Scientist: The target is a DUF2203 domain-containing protein from an Acidobacteriota bacterium: MKLFTLEEANNLLSEIKKLFSQIDGQRSILQKLAPEVKRASEQASNGGGGIPDGPRYAKALNGFMGGVQAILAHGVEVKDFDRGLCDFPSLRDGRVVYLCWQRGEDSIEWWHDIDSGFAGRQRIKEVKSLKFKVQRKMPVTNLSIQPRL

The starting design is a 92-residue minibinder: MTTLEILKNAGLNSVKQIVKMDPDFDQKLVEEFEASRDDPKKFKDLGLKAIRKFKSRQQNKPPSARTEFHIELADYQGDFLKQVYKQYLANQ

Modelled complex:
Amino acid sequence: MKLFTLEEANNLLSEIKKLFSQIDGQRSILQKLAPEVKRASEQASNGGGGIPDGPRYAKALNGFMGGVQAILAHGVEVKDFDRGLCDFPSLRDGRVVYLCWQRGEDSIEWWHDIDSGFAGRQRIKEVKSLKFKVQRKMPVTNLSIQPRL
Amino acid sequence: MTTLEILKNAGLNSVKQIVKMDPDFDQKLVEEFEASRDDPKKFKDLGLKAIRKFKSRQQNKPPSARTEFHIELADYQGDFLKQVYKQYLANQ
């Protein structure tokens, strides 16, 4: 299991957004072509050359699978594909948690325990100065973000 | 490259990706499918067998966005392999 720092996960978001757009586009093509492909297979009039959009269907299928595989290869967990809800495994206080992001959010601002899901997500507390690294041991009143090394 | 060869290559790649999506999948079945490339009926039958097994394995897991997505993909893969065989028949 890959464990992401907040910085690593945020740096990956542009690629993840690109991959969701690719998957959406290819899925749309597959959904559009599937009824025609099914109908052609059921009718005798489809005599010469086989299915009319075979290469286009093949390309869309490969693009759809390729997009899904590329997201999974980063070690990202997709929890809701239509919403683009992603969990990035990360380390918090010595235990594995999920950094939580969905499409439409500019950056990763949430985390949750493995078993709590989106509904249980909590805001990542930020250090007031953007020049400091996350502090590991905090007074009760301090906010921190913990980088992974 | 002919239309049929393009479709066979895509079908081959589609079933081979199952191992990446499901690391515990039956690798021997995928290898048998790959070896059937020059037998159109066997290619369809083994490919559909692999896809049905993959789909069943996803259906037997706790429901998730990943399993639902894999089930949808398996349906597209199955429909595609049937079309590869129909292209072979149309070329006869």

Where do they meet?

Colleague: Binder helix 1 lies along target P55, A58, M65 and Q69. Helix 4 covers a hydrophobic surface including target L30, V37, Y57, L61, F64, V68 and F81. These structures and all effects on binding are computed, so they are plausible estimates rather than measurements. Each variant mutates the best binder so far, the template, and is compared with it.

Scientist: What about S14E with Q17K? In helix 1, S14 grazes target L61 and M65, and Q17 rests on M65.

Colleague: Computed binding goes down sharply, leaving no reliable pose. Charges may be unwelcome beside these hydrophobic residues, but neither mutation is tested alone.

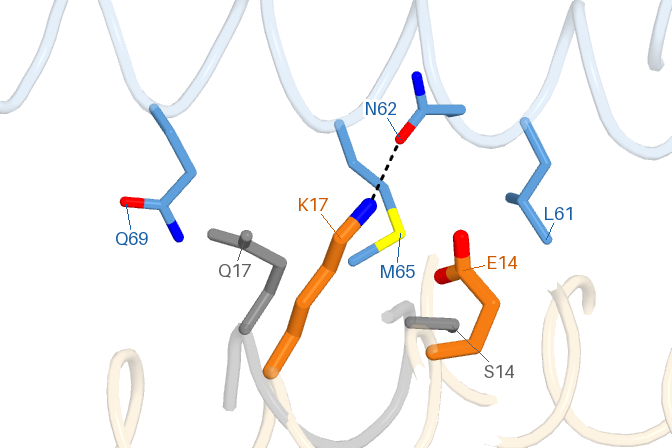
S14E and Q17K near target L61, N62, M65 and Q69, with old side chains gray, new ones orange and target residues blue. The close-ups each come from a single predicted structure, whose polar contacts are dashed; the text goes by what most predictions agree on, which may be fewer bonds.

Scientist: And Y76L, in helix 4, where tyrosine lies against target L30 and F64?

Colleague: It is predicted to be strongly deleterious. No trustworthy complex emerges; leucine probably cannot fill the space the ring covers.

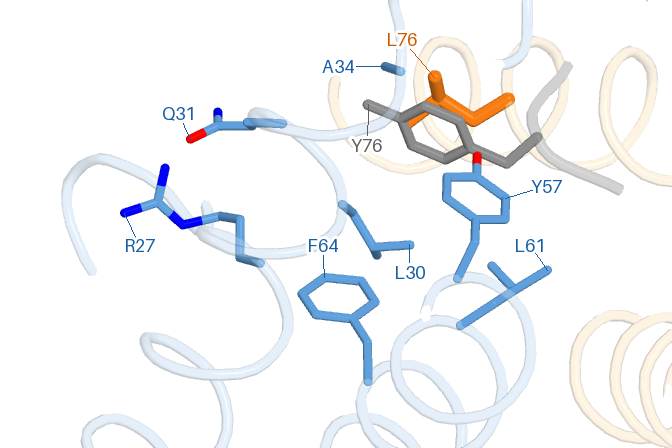
Y76L with target L30, Y57 and F64.

Scientist: Suppose that position takes Y76F, together with L73F? L73 contacts target F64 and M65.

Colleague: The pair is expected to reduce affinity greatly, and the binder's placement becomes uncertain. Crowding at 73 or the missing hydroxyl at 76 could be responsible.

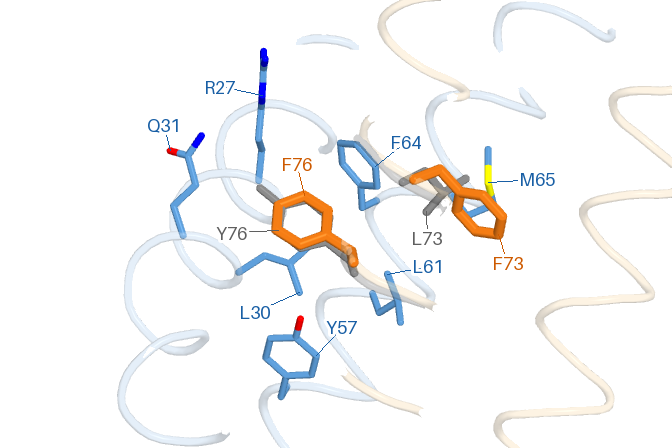
L73F and Y76F with target L30, F64 and M65.

Scientist: What does A90M do? This alanine, late in helix 4, has no steady target contact.

Colleague: It is predicted to destabilize the complex severely. There is no dependable pose, and the original contacts offer no explanation.

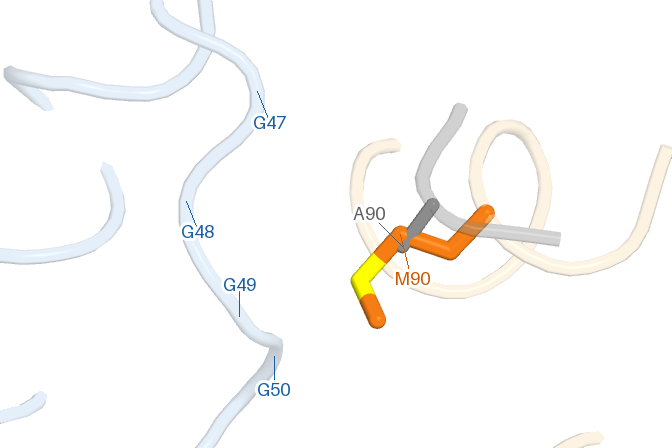
A90M near target G47 through G50.

Scientist: Nearby, Q87 brushes target G50 and I51. How does Q87L fare?

Colleague: Computed binding drops steeply, with no convincing arrangement. A polar side chain may better suit the backbone of this target loop.

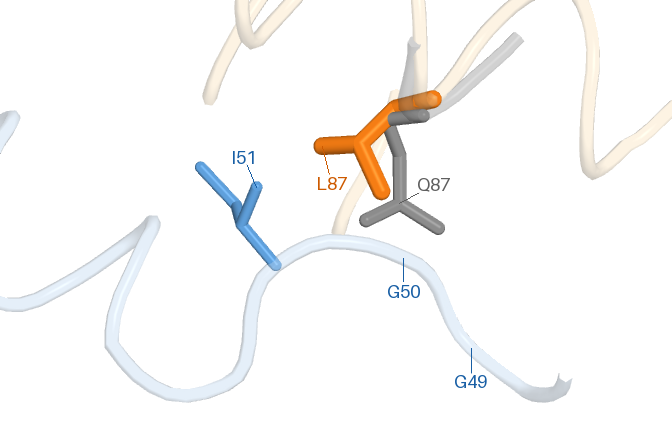
Q87L, overlaid on the earlier pose, near target G49, G50 and I51.

Scientist: In helix 1, M21 only just reaches target Q69. What about M21R?

Colleague: That is predicted to diminish binding greatly. Its contacts cannot be assigned, though a charge may be costly beside the hydrophobic surface.

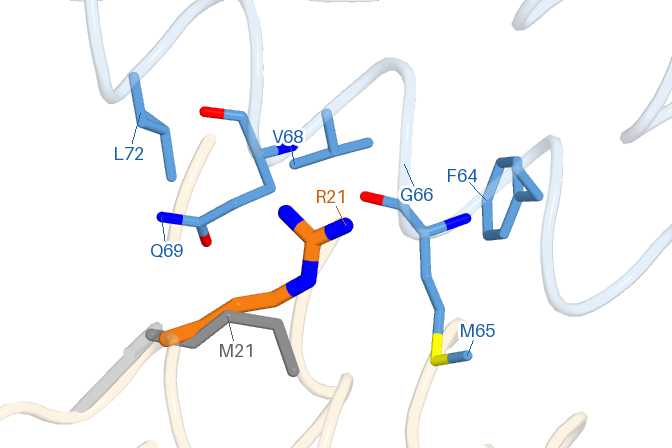
M21R, overlaid on the earlier pose, near target V68, Q69 and L72.

Scientist: And A65V with F69G? Binder A65 meets target K79 and D80, while binder F69 sits against target F64, V68 and F81.

Colleague: A large loss of affinity is expected, and no clear pose remains. Glycine removes the ring and may loosen helix 4, although valine could contribute too.

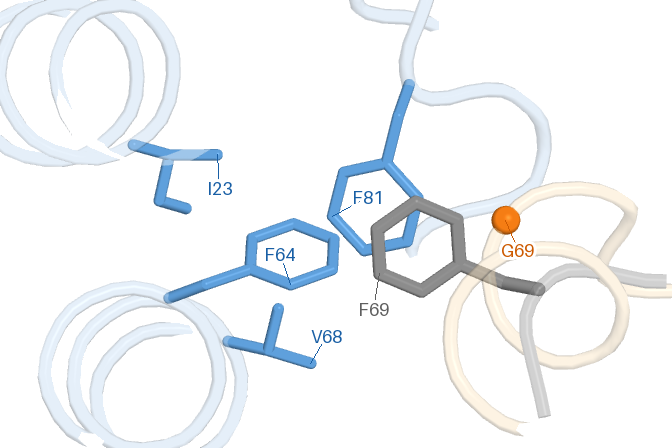
F69G with target F64, V68 and F81.

Scientist: What about F69A alone, against those same three residues?

Colleague: This too is predicted to be highly deleterious, without a credible complex. Alanine suits helices, so lost hydrophobic packing is the likelier cause.

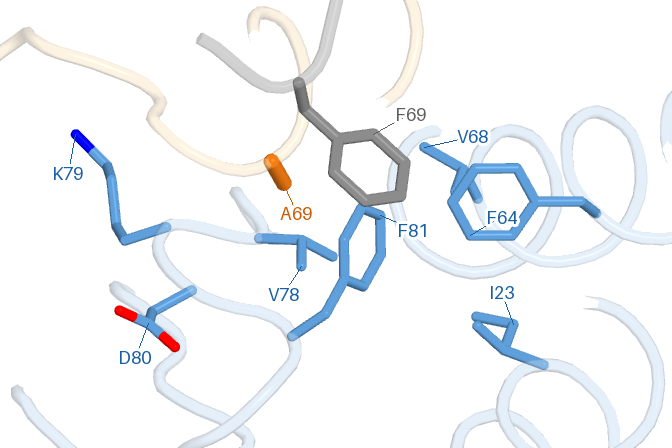
F69A with target F64, V68, V78 and F81.

Scientist: N13, in helix 1, lightly touches target N62. How does N13M compare?

Colleague: Computed binding falls far below the template's. The pose is unresolved, and so slight a contact hardly explains the loss.

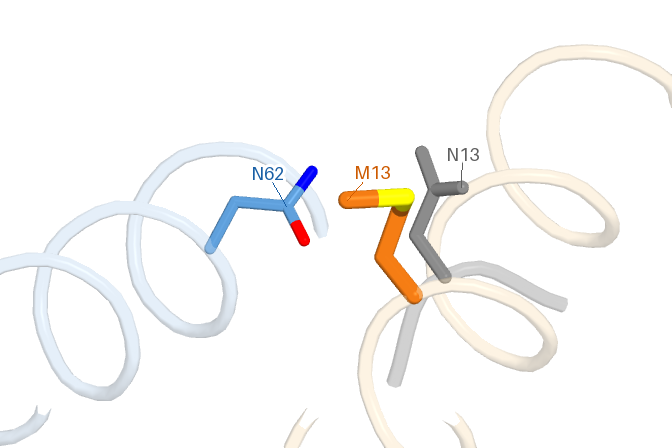
N13M, overlaid on the earlier pose, beside target N62.

Scientist: Binder E72, in helix 4, forms a salt bridge with target R27. What happens with E72D?

Colleague: It is predicted to destabilize the complex greatly, leaving the docking uncertain. Aspartate keeps the charge but is one carbon shorter, so reach probably matters.

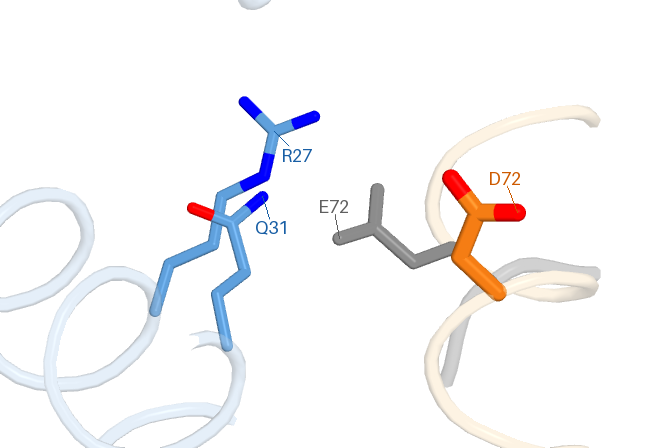
E72D, overlaid on the earlier pose, with target R27 and Q31.

Scientist: Back at A90, which lacks a steady partner, what about A90L?

Colleague: Much lower affinity is expected, again with no settled pose. Methionine and leucine together suggest that bulk is poorly tolerated here.

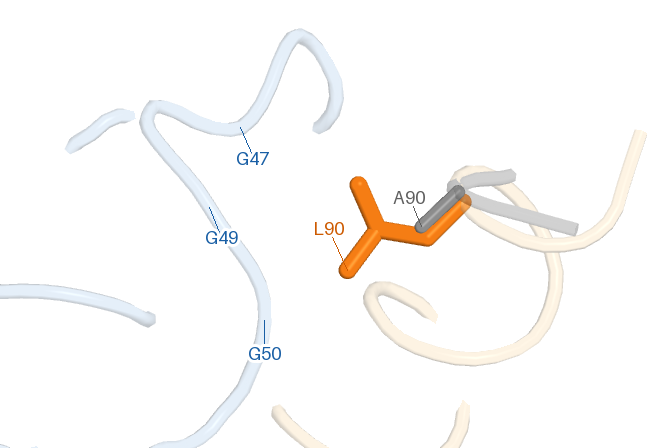
A90L near target G47, G49 and G50.

Scientist: H70, in helix 4, also lacks a steady target contact. What does H70M do?

Colleague: It is predicted to boost binding, and this variant becomes the template. M70 nestles against target F81, while binder S14, Q17 and M21 gain contacts with target L61, Q69 and L72, respectively. Flexible, nonpolar methionine plausibly extends the hydrophobic interface and helps seat helix 1.

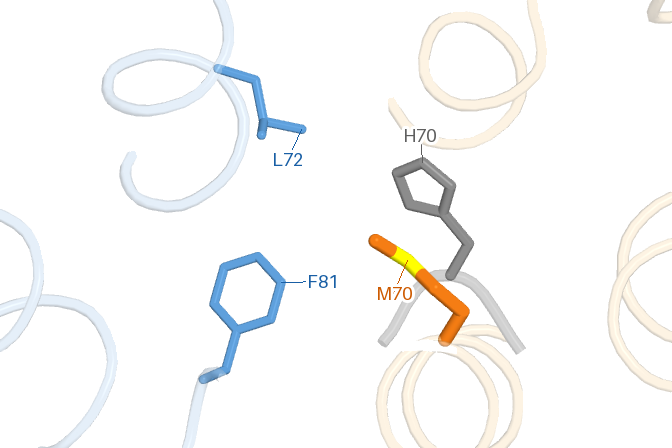
H70M with target L72 and F81.

Scientist: On that template, what about E72Y, at the salt bridge to target R27?

Colleague: Computed binding goes down heavily, and the binder cannot be placed reliably. Taken with E72D, this suggests the position needs both glutamate's charge and its length.

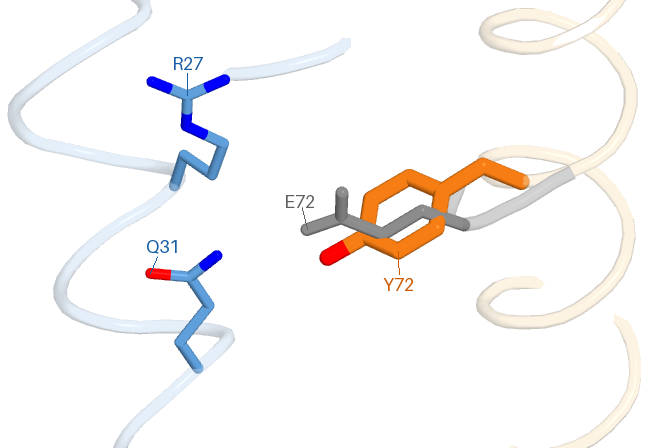
E72Y with target R27 and Q31.

Scientist: And Q17F? Q17 now touches target M65 and Q69, with a backbone hydrogen bond to the latter.

Colleague: The mutation is expected to enhance affinity, so it joins H70M in the template. F17 contacts target M65, V68 and Q69, and binder K20 gains target Q69. The hydrogen bond goes, as does S14's packing against target L61, but the ring's larger nonpolar surface probably outweighs both.

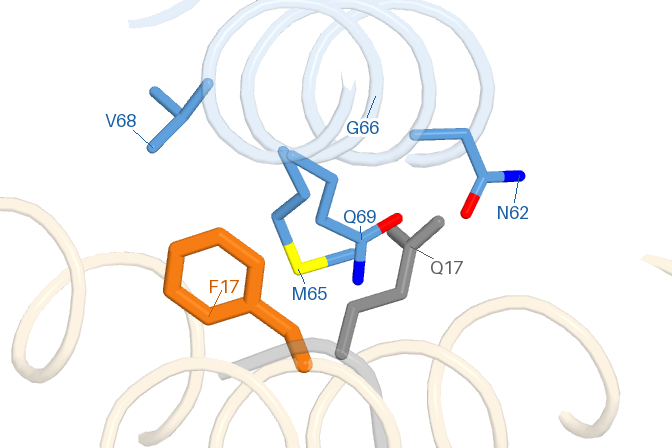
Q17F with target M65, V68 and Q69.

Scientist: How about Q83A with Q87E? In helix 4, Q83 leans on target V37 and I51, and Q87 skims target G50.

Colleague: The pair is predicted to be neutral, and the template stays. A83 keeps only target I51, whose backbone hydrogen-bonds with E87. Binder E72 gains a hydrogen bond to target Q31, while binder Q77 loses target M65. New polar contacts may offset lost packing.

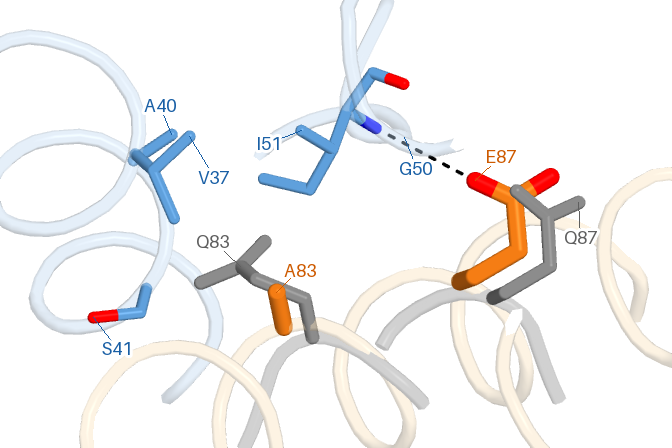
Q83A and Q87E with target V37, G50 and I51.

Scientist: What of F69I with Q83L? Here F69 touches target R27, F64, V68 and F81, and Q83 still meets target V37 and I51.

Colleague: Together they are predicted to stabilize the complex, and both enter the template. I69 retains target F64, V68 and F81, while L83 contacts target V37 and P52. Binder A65 shifts from target D80 to K79 and F81, and binder E72 adds target F64, though binder F17 and M21 lose target V68 and L72, respectively. Branched hydrophobic side chains plausibly suit both patches, but neither mutation can take the credit alone.

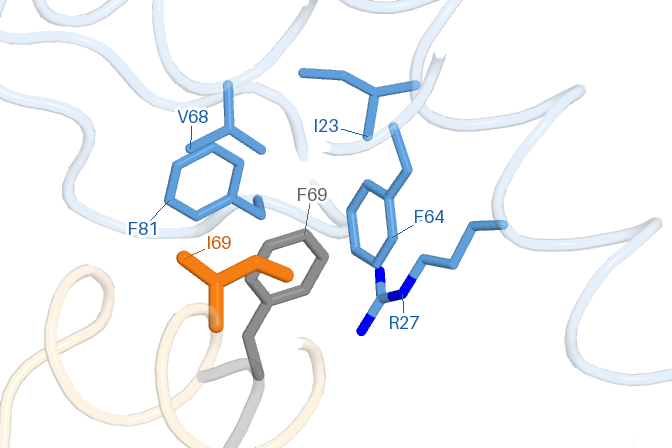
F69I with target R27, F64, V68 and F81.

Scientist: And S14L with K86T? S14 grazes target L61 and M65. K86, in helix 4, lies against target A40 and S41 and hydrogen-bonds to the backbone of target Q43.

Colleague: Computed binding is essentially unchanged, so neither is kept. L14 engages target L61 and M65, but T86 hardly reaches target A40 and S41. Binder R66 and Q77 gain target L72 and M65, binder D79 trades packing for a salt bridge with target K38, and binder A10 loses target A58. Gains and losses may cancel.

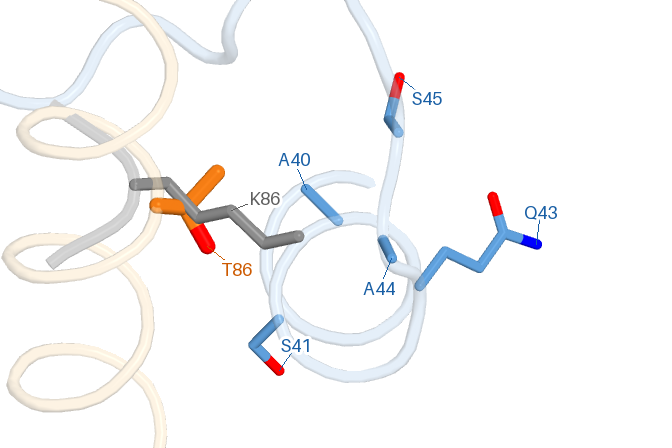
K86T with target A40, S41 and Q43.

Scientist: What about N13R with F17L? N13 brushes target N62 and M65, and F17 rests on target M65 and Q69.

Colleague: Affinity is expected to stay about level, and the template stands. R13 settles against target N62, L17 keeps only target M65, and binder Q77 also picks up that methionine. The added contacts may compensate for the lost ring.

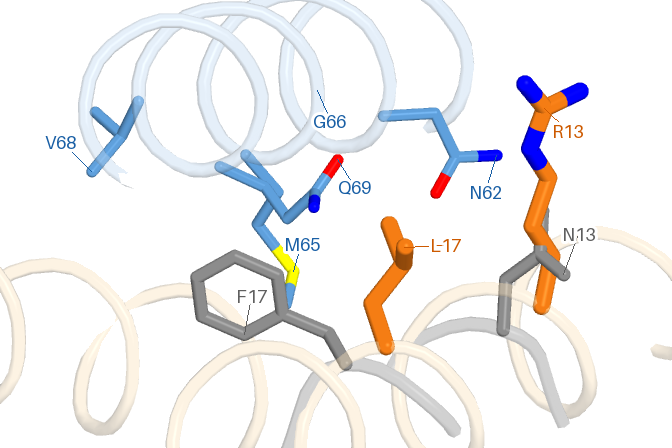
N13R and F17L with target N62, M65 and Q69.

Scientist: Which design is best overall?

Colleague: The one carrying Q17F, F69I, H70M and Q83L, with a confidently modelled interface and predicted binding far above the start's: MTTLEILKNAGLNSVKFIVKMDPDFDQKLVEEFEASRDDPKKFKDLGLKAIRKFKSRQQNKPPSARTEIMIELADYQGDFLKLVYKQYLANQ

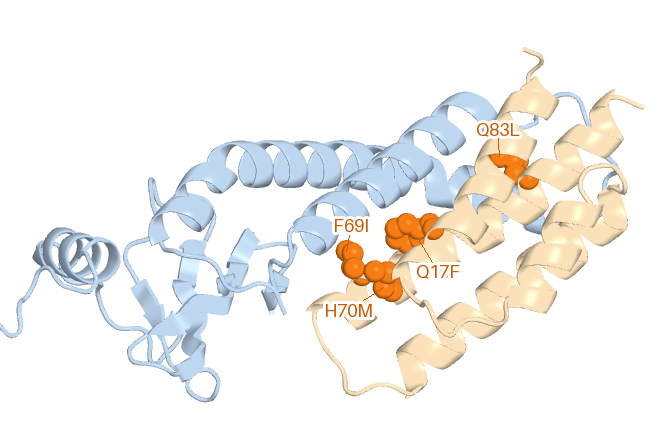
The final complex, with the target pale blue, the binder pale orange and side chains that differ from the start as orange spheres.

Scientist: So what does this target want from a binder?

Colleague: The predictions favor a hydrophobic face on helix 4: I69 against target F64, V68 and F81, L73 against target F64 and M65, aromatic Y76 and F80 around target Y57, and L83 against target V37 and P52. Methionine is favored at 70, although its contact with target F81 is not evident in the final complex. On helix 1, position 17 suits a large nonpolar residue over target M65. Among polar contacts, binder E72 appears to need its full reach to target R27, and binder K86 supplies a hydrogen bond to the target backbone.

They disfavor tiny residues at binder position 69, leucine at 76, and aspartate or tyrosine at 72. On the starting design, they also argue against bulk at 90, N13M, M21R, Q87L, and the pairs S14E with Q17K and L73F with Y76F.